# Mutating a nanobody against a RelE/StbE family toxin

The target is a RelE/StbE family addiction module toxin from Bifidobacteriaceae.

Target sequence: MYEIDSHSREFDKDFKRLARYDRALARELVELIADELMPNGRVPDSYRPHVLDNPGGLYNGCMEFHLADDVLVLYYPPTPRDVIHLRVIRTHEELSTGRYSREWPTSQSE

Starting nanobody, numbered sequentially along the chain: EVQLVESGGGLVQPGGSLRLSCAASGFTFRKYDMAWYRQAPGKGRELVAGILPLGTADYADSVKGRFTISRDNAKNTLYLQMNSLRPEDTAVYYCAASRRLLATRESDWDYWGQGTLVTVSS

Predicted complex (target, then binder):
């Protein structure tokens, strides 16, 4: 069973933002953490998990998976102590530009 | 069987502190929103503070800065640290749980404790 560290200030804000926007999707994330990350240390392949290989980047070495098409969850893979560190929940645009908003960007917010 | 059991209530003077606990069993605690509600005599229940499964907390304006909600998912226990208590904080305090996320209305909560009385009086 893996320990989950969710105490990141950024992750807390991101999760709250997601839960305000899409409660069902935020609940799906809570279930996925409890039922997959904690017991198995990973998510099912249907979430398309992969490691970011971006040397020098802020999130280099994080595991990224798709909770939804444009809802990306990043965590740092477990160290020898079996701790998974939750980092951020972002859109593709937010990761590429570094921009952030208090409310979740909608597909119609363009 | 789901149980929520509050403890830590009592009589305290204004300006004092109390720590409430809510021991939870019969459900997967880490998947649930948890909250403290309170009900003063002759009043409806009001939300005091809520905490999401992953630890994000929100507070009623009347308690912000004085009360701190926290949870220990390993011990299946919810806490409320109450500092700088005032006579208007006198109420029965209830623990509540929901899987809804962002539960805000009294009817959103699946499970309720029996309550613990806090009296703030000289």
């Amino acid at each position: 069973m893996y320990e989950i560290d969710s105490h990141s200030r950024e992750f807390d804000k991101d999760f709250k933002r997601l839960a305000r926007y899409d409660r069902a999707l935020a609940r799906e994330l809570v279930e996925l953490i409890a039922d997959e990350l904690m017991p198995n240390g990973r998510v099912p392949d249907s979430y398309r998990p992969h490691v970011l290989d971006n040397p020098g980047g802020l999130y280099n070495g994080c595991m990224e998976f798709h909770l939804a098409d444009d809802v990306l969850v990043l965590y740092y893979p477990p160290t020898p102590r079996d701790v998974i560190h939750l980092r951020v929940i972002r859109t593709h645009e937010e990761l590429s530009t570094g921009r952030y908003s208090r409310e979740w960007p909608t597909s119609q917010s363009e | 069987e789901v149980q929520l059991v509050e403890s830590g209530g009592g009589l305290v003077q204004p300006g004092g502190s109390l720590r409430l606990s809510c021991a939870a069993s019969g459900f997967t605690f880490r998947k649930y929103d948890m909250a403290w509600y309170r009900q003063a005599p002759g009043k409806g229940r009001e939300l005091v503070a809520g905490i999401l499964p992953l630890g994000t907390a929100d507070y009623a304006d009347s308690v912000k800065g004085r009360f701190t909600i926290s949870r220990d998912n390993a011990k299946n226990t919810l806490y409320l640290q109450m500092n700088s208590l005032r006579p208007e904080d006198t109420a029965v305090y209830y623990c509540a749980a929901s899987r809804r996320l962002l539960a805000t209305r009294e009817s959103d909560w699946d499970y309720w404790g029996q309550g613990t009385l806090v009296t703030v009086s000289s």

All structures and binding outcomes described here come from computational prediction, not from measurement.

## Round 1: Arg99 to Tyr

Arg99, in the binder's CDR3 loop, forms a salt bridge with the target's Glu31. What happens when tyrosine takes its place?

Prediction: The mutation is expected to enhance affinity, and this design becomes the parent for further mutations. Tyr99 hydrogen-bonds to Glu31, lies against target Arg27 and makes a backbone hydrogen bond to it. Binder Leu54 also gains contact with target Val30. A neutral ring probably suits a site beside Arg27 better than another positive charge does.

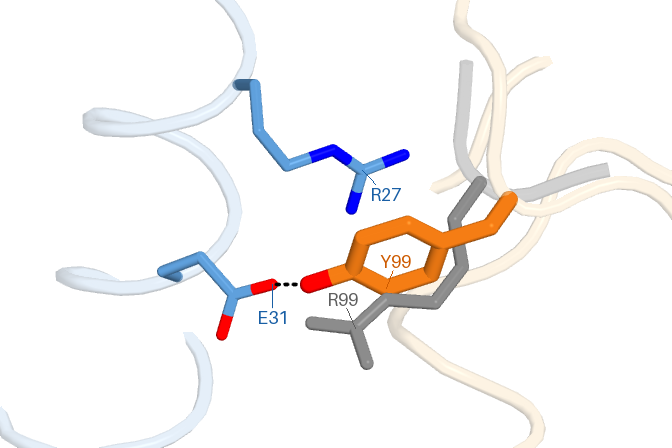
Arg99 to Tyr, with the old side chain in gray, the new one in orange, and target Arg27 and Glu31 in blue. Each close-up shows one of several predicted models, with close polar atoms joined by dashes; only those that persist from model to model count as bonds in the text.

## Round 2: Leu54 to Tyr

In CDR2, Leu54 touches target Phe11, Phe15, Val30 and Ile33, and its backbone hydrogen-bonds to Ser6. How does tyrosine compare?

Prediction: The change is predicted to be tolerated, without benefit, so Leu54 stays. Tyr54 meets target Ile4, Ser6, Val30 and Ile33 but gives up the phenylalanines and the hydrogen bond. The gains and losses appear to cancel.

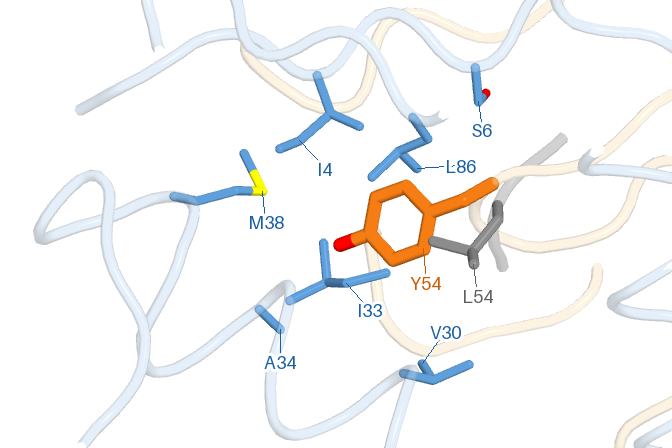
Leu54 to Tyr, among target residues including Ile4, Ser6, Val30 and Ile33.

## Round 3: Leu101 to Ala

Leu101 of CDR3 rests against Arg23, Ala26, Arg27 and Val30 on a target helix. What follows from shortening it to alanine?

Prediction: This variant is predicted to bind far more weakly and is dropped. Ala101 makes a backbone hydrogen bond to Arg23 but packs only against Ala26, and binder Leu54 loses target Phe15 and Val30. A methyl group likely leaves much of leucine's space empty.

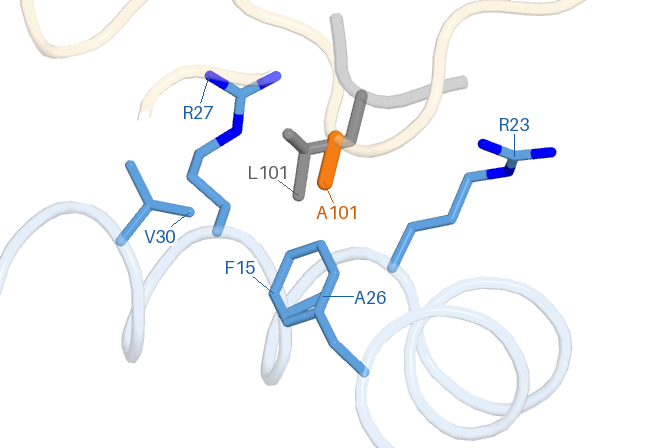
Leu101 to Ala, beside target Phe15, Arg23, Ala26, Arg27 and Val30.

## Round 4: Pro53 to Val, Gly55 to His and Tyr99 to Ser

In CDR2, Pro53 touches target Val30, while Gly55 has no lasting partner. Tyr99 engages target Arg27 and Glu31. How do valine, histidine and serine fare in their respective places?

Prediction: Together they are computed to be strongly unfavorable, and none is kept. Val53 still touches Val30 and His55 reaches target His7, but Ser99 retains only the backbone hydrogen bond to Arg27. Losing the tyrosine ring or reshaping CDR2 could each be responsible; this round cannot separate them.

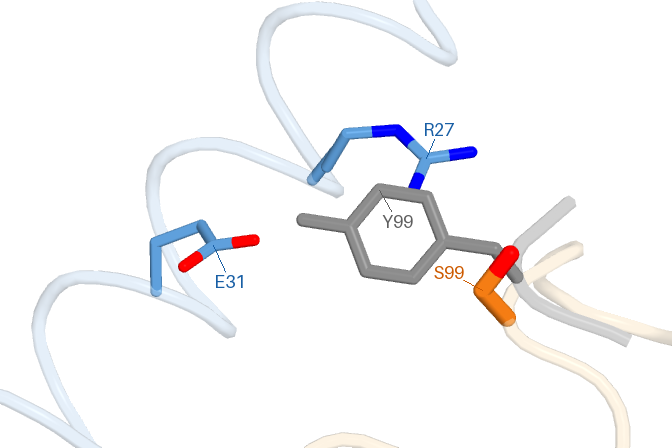
Tyr99 to Ser, with target Arg27 and Glu31.

## Round 5: Leu101 to Phe

The parent's Leu101 lies along the target helix from Arg23 to Val30. What does a larger hydrophobic residue, phenylalanine, do there?

Prediction: Phenylalanine is expected to reduce affinity, so leucine remains. The ring keeps leucine's partners and adds target Phe15, while binder Arg100 loses its packing against target Arg23. The contacts alone hardly explain the decline, though a flat, rigid ring may fit less comfortably than a branched chain.

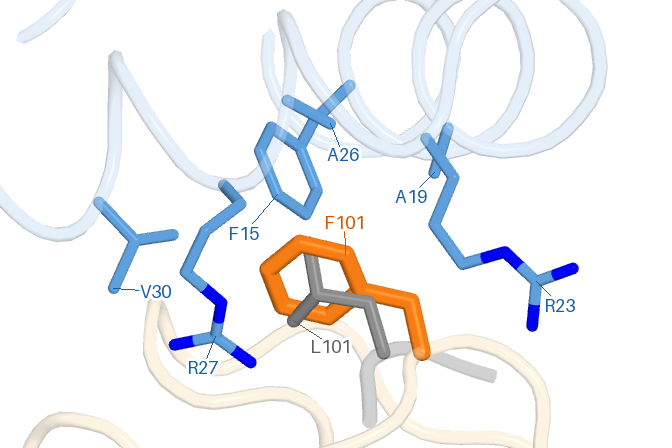
Leu101 to Phe, near target Phe15, Arg23, Ala26, Arg27 and Val30.

## Round 6: Arg100 to Lys

Arg100 in CDR3 leans on target Arg23, bringing like charges close together. Does a switch to lysine matter?

Prediction: The design is predicted to bind about as well as the parent, which stays in place. Lys100 has the same charge and the same contact with Arg23, so the local balance presumably changes little.

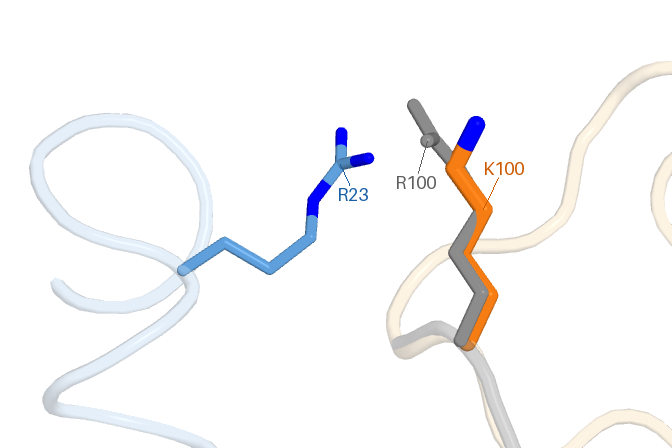
Arg100 to Lys, next to target Arg23.

## Round 7: Tyr99 to Trp

Binder Tyr99 lies against target Arg27 and hydrogen-bonds to Glu31. What is the effect of tryptophan here?

Prediction: The swap is computed to be neutral, and Tyr99 is retained. Trp99 preserves the interactions with Arg27 and packs against Glu31 instead of hydrogen-bonding to it. This suggests that a broad aromatic surface can make up for that bond.

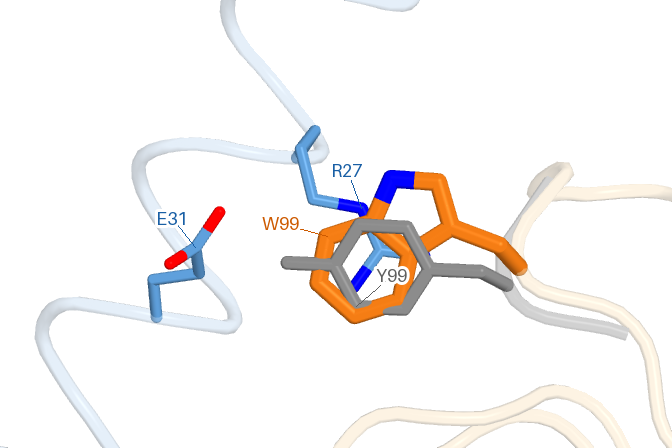
Tyr99 to Trp, alongside target Arg27 and Glu31.

## Round 8: Arg30 to Ser, Gly55 to Asn and Tyr99 to Arg

Arg30 in CDR1 touches target Ala34 and Met38 and hydrogen-bonds to the Ala34 backbone. Binder Gly55 makes no consistent contact, and Tyr99 meets target Arg27 and Glu31. What if they become serine, asparagine and arginine?

Prediction: The combination is predicted to bind worse and is discarded. Ser30 only grazes the target, while Asn55 hydrogen-bonds to target His7. Arg99 recovers the Glu31 salt bridge but sits near the positive Arg27. A cost from that reversal would agree with round 1, although the other mutations may contribute.

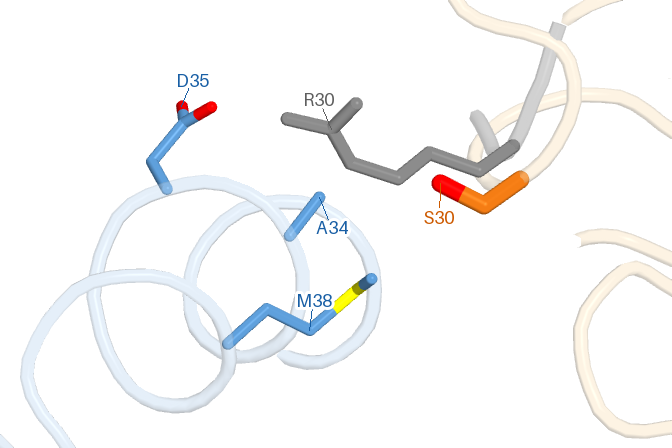
Arg30 to Ser, with target Ala34, Asp35 and Met38.

## Round 9: Leu101 to Trp

Binder Leu101 contacts target Arg23, Ala26, Arg27 and Val30. How does the site respond to tryptophan?

Prediction: Tryptophan is predicted to be severely damaging, and the parent stands. The variant cannot be placed reliably on the target, so its contacts are unknown. Excess bulk is a plausible cause, given the result with phenylalanine.

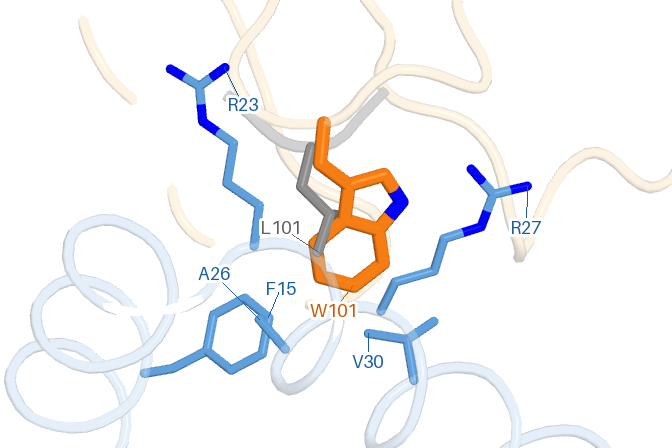
Leu101 to Trp, shown with target Phe15, Arg23, Ala26, Arg27 and Val30.

## Round 10: Leu101 to Tyr

Against the same stretch of target helix, what comes of exchanging Leu101 for tyrosine, a ring bearing a hydroxyl?

Prediction: A large reduction in affinity is expected, and leucine is again kept. No trustworthy bound arrangement emerges. Tyrosine may compound phenylalanine's awkward shape by pushing a polar group into nonpolar surroundings.

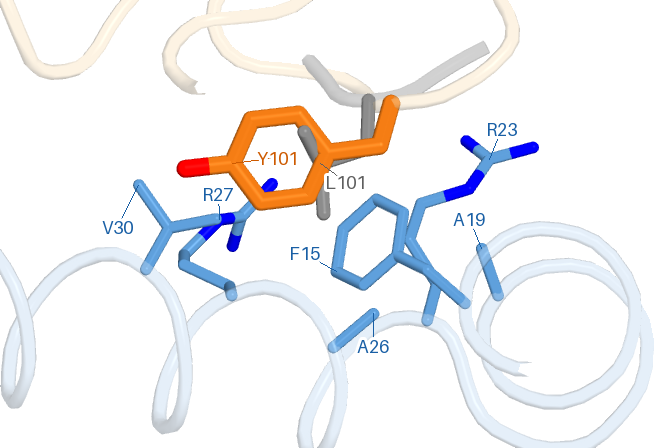
Leu101 to Tyr, shown with target Phe15, Ala19, Arg23, Ala26, Arg27 and Val30.

## Round 11: Thr56 to Ser

In the parent, Thr56 of CDR2 touches target Asp12 and Lys16 and hydrogen-bonds to Asp12. What changes with serine, which lacks threonine's methyl group?

Prediction: The serine variant is predicted to bind more tightly and becomes the parent. Ser56 hydrogen-bonds to Lys16 and leaves Asp12. Its hydroxyl may be freer to find a good orientation, but the exchange of partners does not by itself explain the gain.

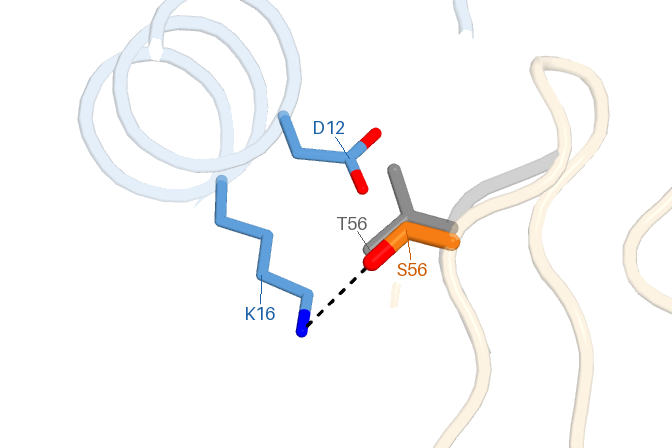
Thr56 to Ser, beside target Asp12 and Lys16.

## Round 12: Arg100 to Tyr

Binder Arg100 still sits against the like-charged Arg23 of the target. How does an uncharged tyrosine perform?

Prediction: The mutation is computed to be unfavorable, so Arg100 remains. Tyr100 both touches and hydrogen-bonds to Arg23, which leaves the result unexplained by contacts. Since lysine is tolerated, a flexible, positive side chain may serve the loop in some other way.

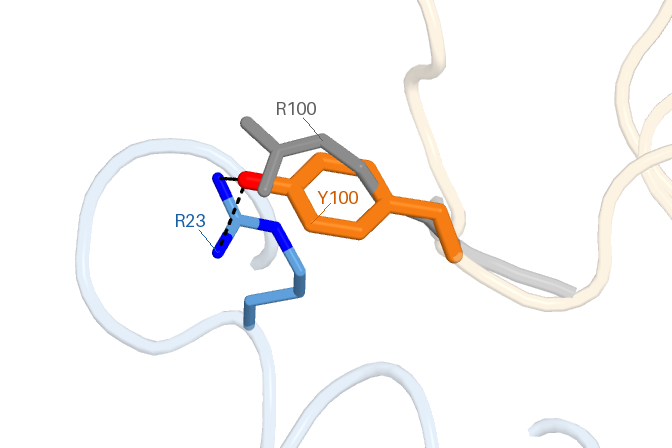
Arg100 to Tyr, next to target Arg23.

## Round 13: Leu101 to Gln

Glutamine is close to leucine in size but polar. What happens when it replaces Leu101 against target Arg23, Ala26, Arg27 and Val30?

Prediction: Weaker binding is predicted, and the mutation is set aside. Gln101 touches only Arg27, and binder Lys31 loses its backbone hydrogen bond to Arg27 and its salt bridge with target Glu31. Position 101 seems to need nonpolar character as well as a suitable size.

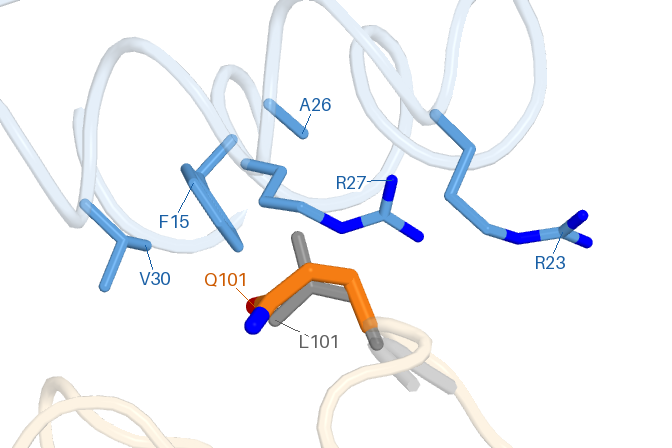
Leu101 to Gln, near target Phe15, Arg23, Ala26, Arg27 and Val30.

## Round 14: Pro53 to Leu

Pro53 in CDR2 rests on target Val30. What does leucine do in its place?

Prediction: This design is predicted to bind much worse, so proline stays. Leu53 still reaches Val30, but neighboring Leu52 loses target Phe15. That is little visible change for so large an effect. Proline may hold the loop in shape, which would also fit round 4, where it becomes valine.

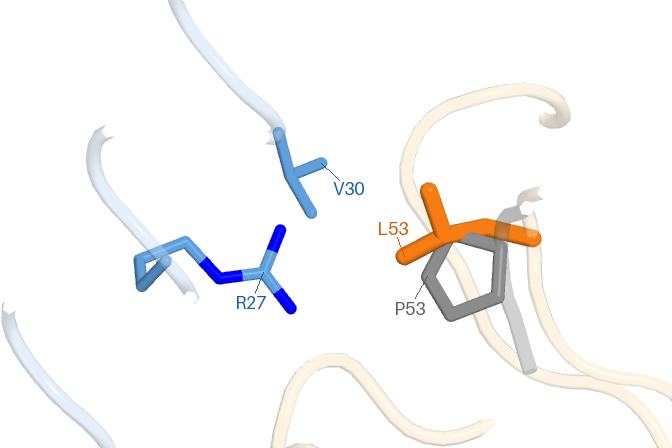
Pro53 to Leu, with target Arg27 and Val30.

## Round 15: Arg30 to Ile, Leu54 to Phe and Trp109 to Tyr

Binder Arg30 touches target Ala34 and Met38. Leu54 meets target Phe11, Phe15 and Ile33, with a backbone hydrogen bond to Ser6, and Trp109 in CDR3 has no persistent target contact. What results from isoleucine, phenylalanine and tyrosine at these positions?

Prediction: The set is predicted to be advantageous, and all three mutations pass into the new parent. Phe54 keeps leucine's hydrophobic partners and adds target Val30 and Leu86, though the Ser6 bond goes. Ile30 touches Met38, and Tyr109 stays off the interface. Binder Pro53 gains target Phe15, while Ser56 trades its hydrogen bond to target Lys16 for contact with Asp12. Fuller packing by Phe54 is a plausible contributor, but no mutation is tested alone.

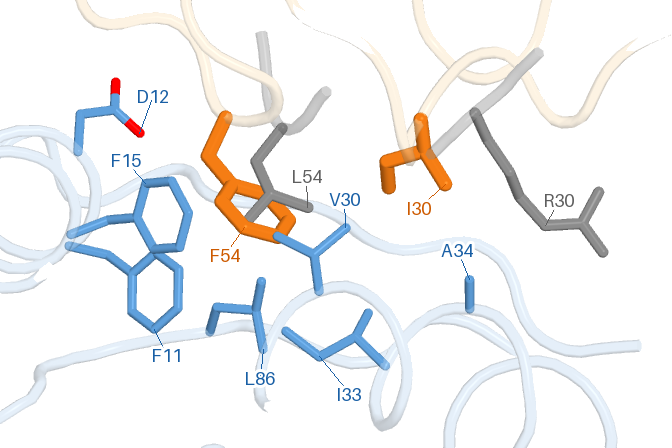
Leu54 to Phe and Arg30 to Ile, with target Phe11, Phe15, Val30, Ile33, Ala34 and Leu86.

## Round 16: Ile30 to Met

Ile30 of CDR1 now contacts target Met38. Does the longer methionine make a difference?

Prediction: Affinity is expected to stay about level, and Ile30 is kept. Met30 reaches target Ala34 as well as Met38, while binder Pro53 loses target Phe15. This position appears to accept either hydrophobic shape.

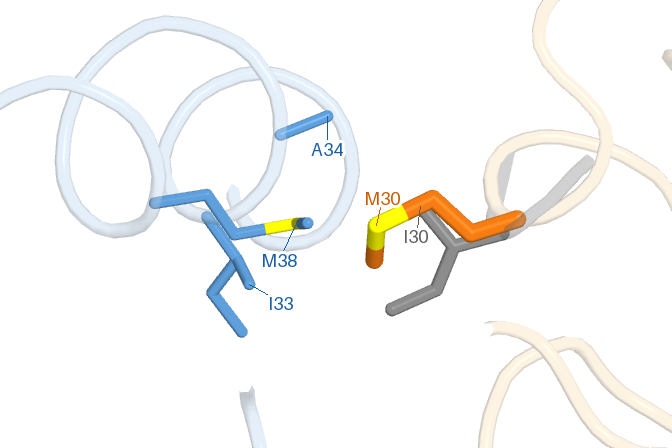
Ile30 to Met, beside target Ile33, Ala34 and Met38.

## Round 17: Phe54 to Asn

Binder Phe54 sits among target Phe11, Phe15, Val30, Ile33 and Leu86. How does asparagine, with its hydrogen-bonding amide, compare?

Prediction: Asparagine is computed to be highly unfavorable and is not adopted. Asn54 hydrogen-bonds to target Ser6 and Asp12 but retains only Phe15 from the hydrophobic cluster. The new polar bonds, which compete with water, probably cannot repay the lost nonpolar burial.

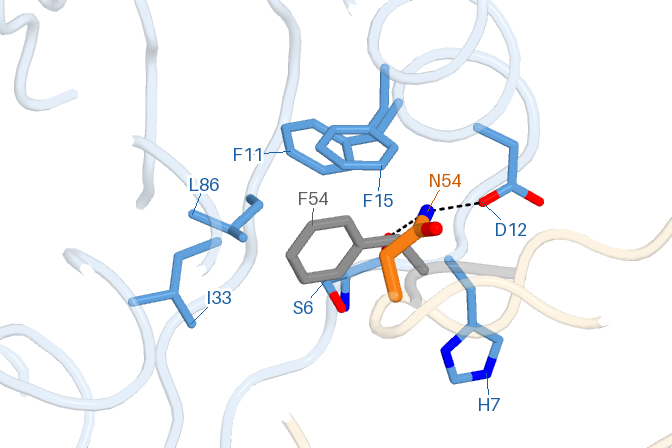
Phe54 to Asn, among target residues including Ser6, Phe11, Asp12 and Phe15.

## Round 18: Ala57 to Gly, Asp58 to Gln and Tyr99 to Phe

In CDR2, Ala57 brushes target Lys16 and Asp58 forms a salt bridge with it. Tyr99 engages target Arg27 and Glu31. What is the joint effect of glycine, glutamine and phenylalanine?

Prediction: These mutations are expected to reduce affinity, leaving the parent unchanged. Gly57 and Gln58 only skim Lys16, and Phe99 holds Arg27 without bonding to Glu31. Binder Ser56 gains hydrogen bonds to target Asp12 and Lys16, but Phe54 loses target Phe11 and Phe15. The missing salt bridge, the missing hydroxyl or a looser CDR2 could each play a part.

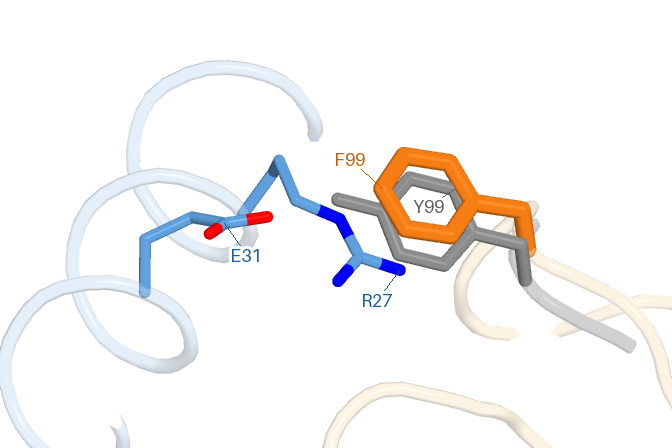
Tyr99 to Phe, with target Arg27 and Glu31.

## Round 19: Phe54 to Ile

The parent's Phe54 spans target Phe11, Phe15, Val30, Ile33 and Leu86. What happens with isoleucine, which is also hydrophobic?

Prediction: The variant is predicted to bind more weakly, so Phe54 stays. Ile54 touches only Phe11 and Phe15. The penalty is smaller than with asparagine, suggesting that both nonpolar character and reach count here.

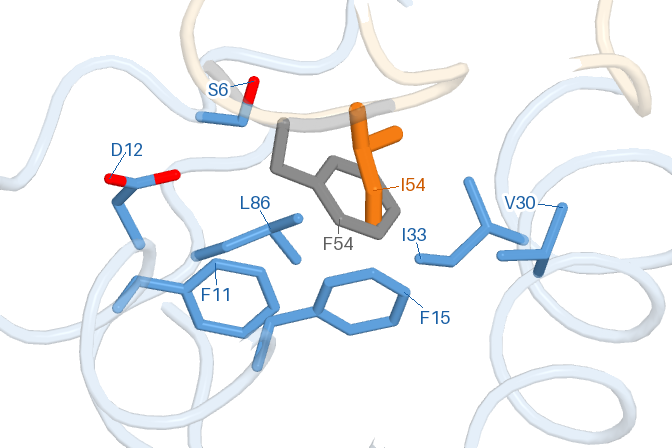
Phe54 to Ile, near target Phe11, Phe15, Val30, Ile33 and Leu86.

## The design with Ile30, Phe54, Ser56, Tyr99 and Tyr109

The best design overall is the parent from round 15, which is predicted to bind far better than the starting nanobody. It carries Arg30 to Ile, Leu54 to Phe, Thr56 to Ser, Arg99 to Tyr and Trp109 to Tyr.

Final sequence: EVQLVESGGGLVQPGGSLRLSCAASGFTFIKYDMAWYRQAPGKGRELVAGILPFGSADYADSVKGRFTISRDNAKNTLYLQMNSLRPEDTAVYYCAASYRLLATRESDYDYWGQGTLVTVSS

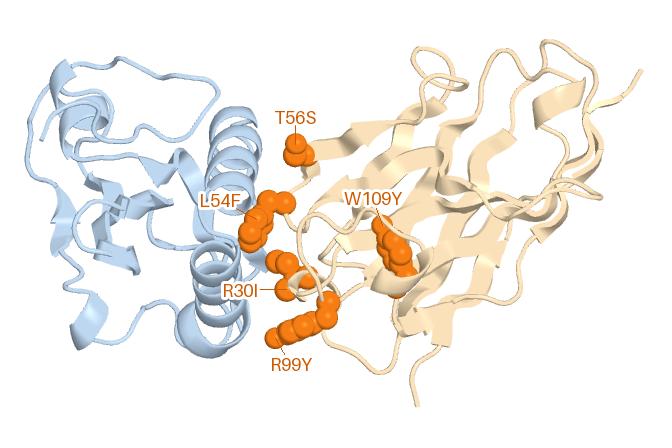
The final complex, with the target in pale blue, the binder in pale orange and side chains that differ from the start as orange spheres.

## What this target wants from a binder

The predictions favor well-fitted hydrophobic side chains against the target's helices. Binder position 54 does best with phenylalanine, reaching target Phe11, Phe15, Val30, Ile33 and Leu86, with proline beside it at 53. Position 101 favors leucine, against target Phe15, Ala26 and Arg27, over every replacement tried. At 99, tyrosine or tryptophan suits target Arg27 and Glu31.

Around this core, the predictions prefer serine to threonine at 56, and accept arginine or lysine at 100 and isoleucine or methionine at 30. The best design also keeps salt bridges from binder Lys31 to target Glu31 and Asp35, and from binder Asp58 to target Lys16, though their individual worth is untested, as is that of Tyr109.

The predictions argue against small, polar or aromatic residues at 101, shorter side chains at 54 (especially polar ones), tyrosine at 100 and the loss of Pro53. On this target, added contacts or hydrogen bonds do not reliably improve predicted binding, particularly when they come at the expense of hydrophobic fit.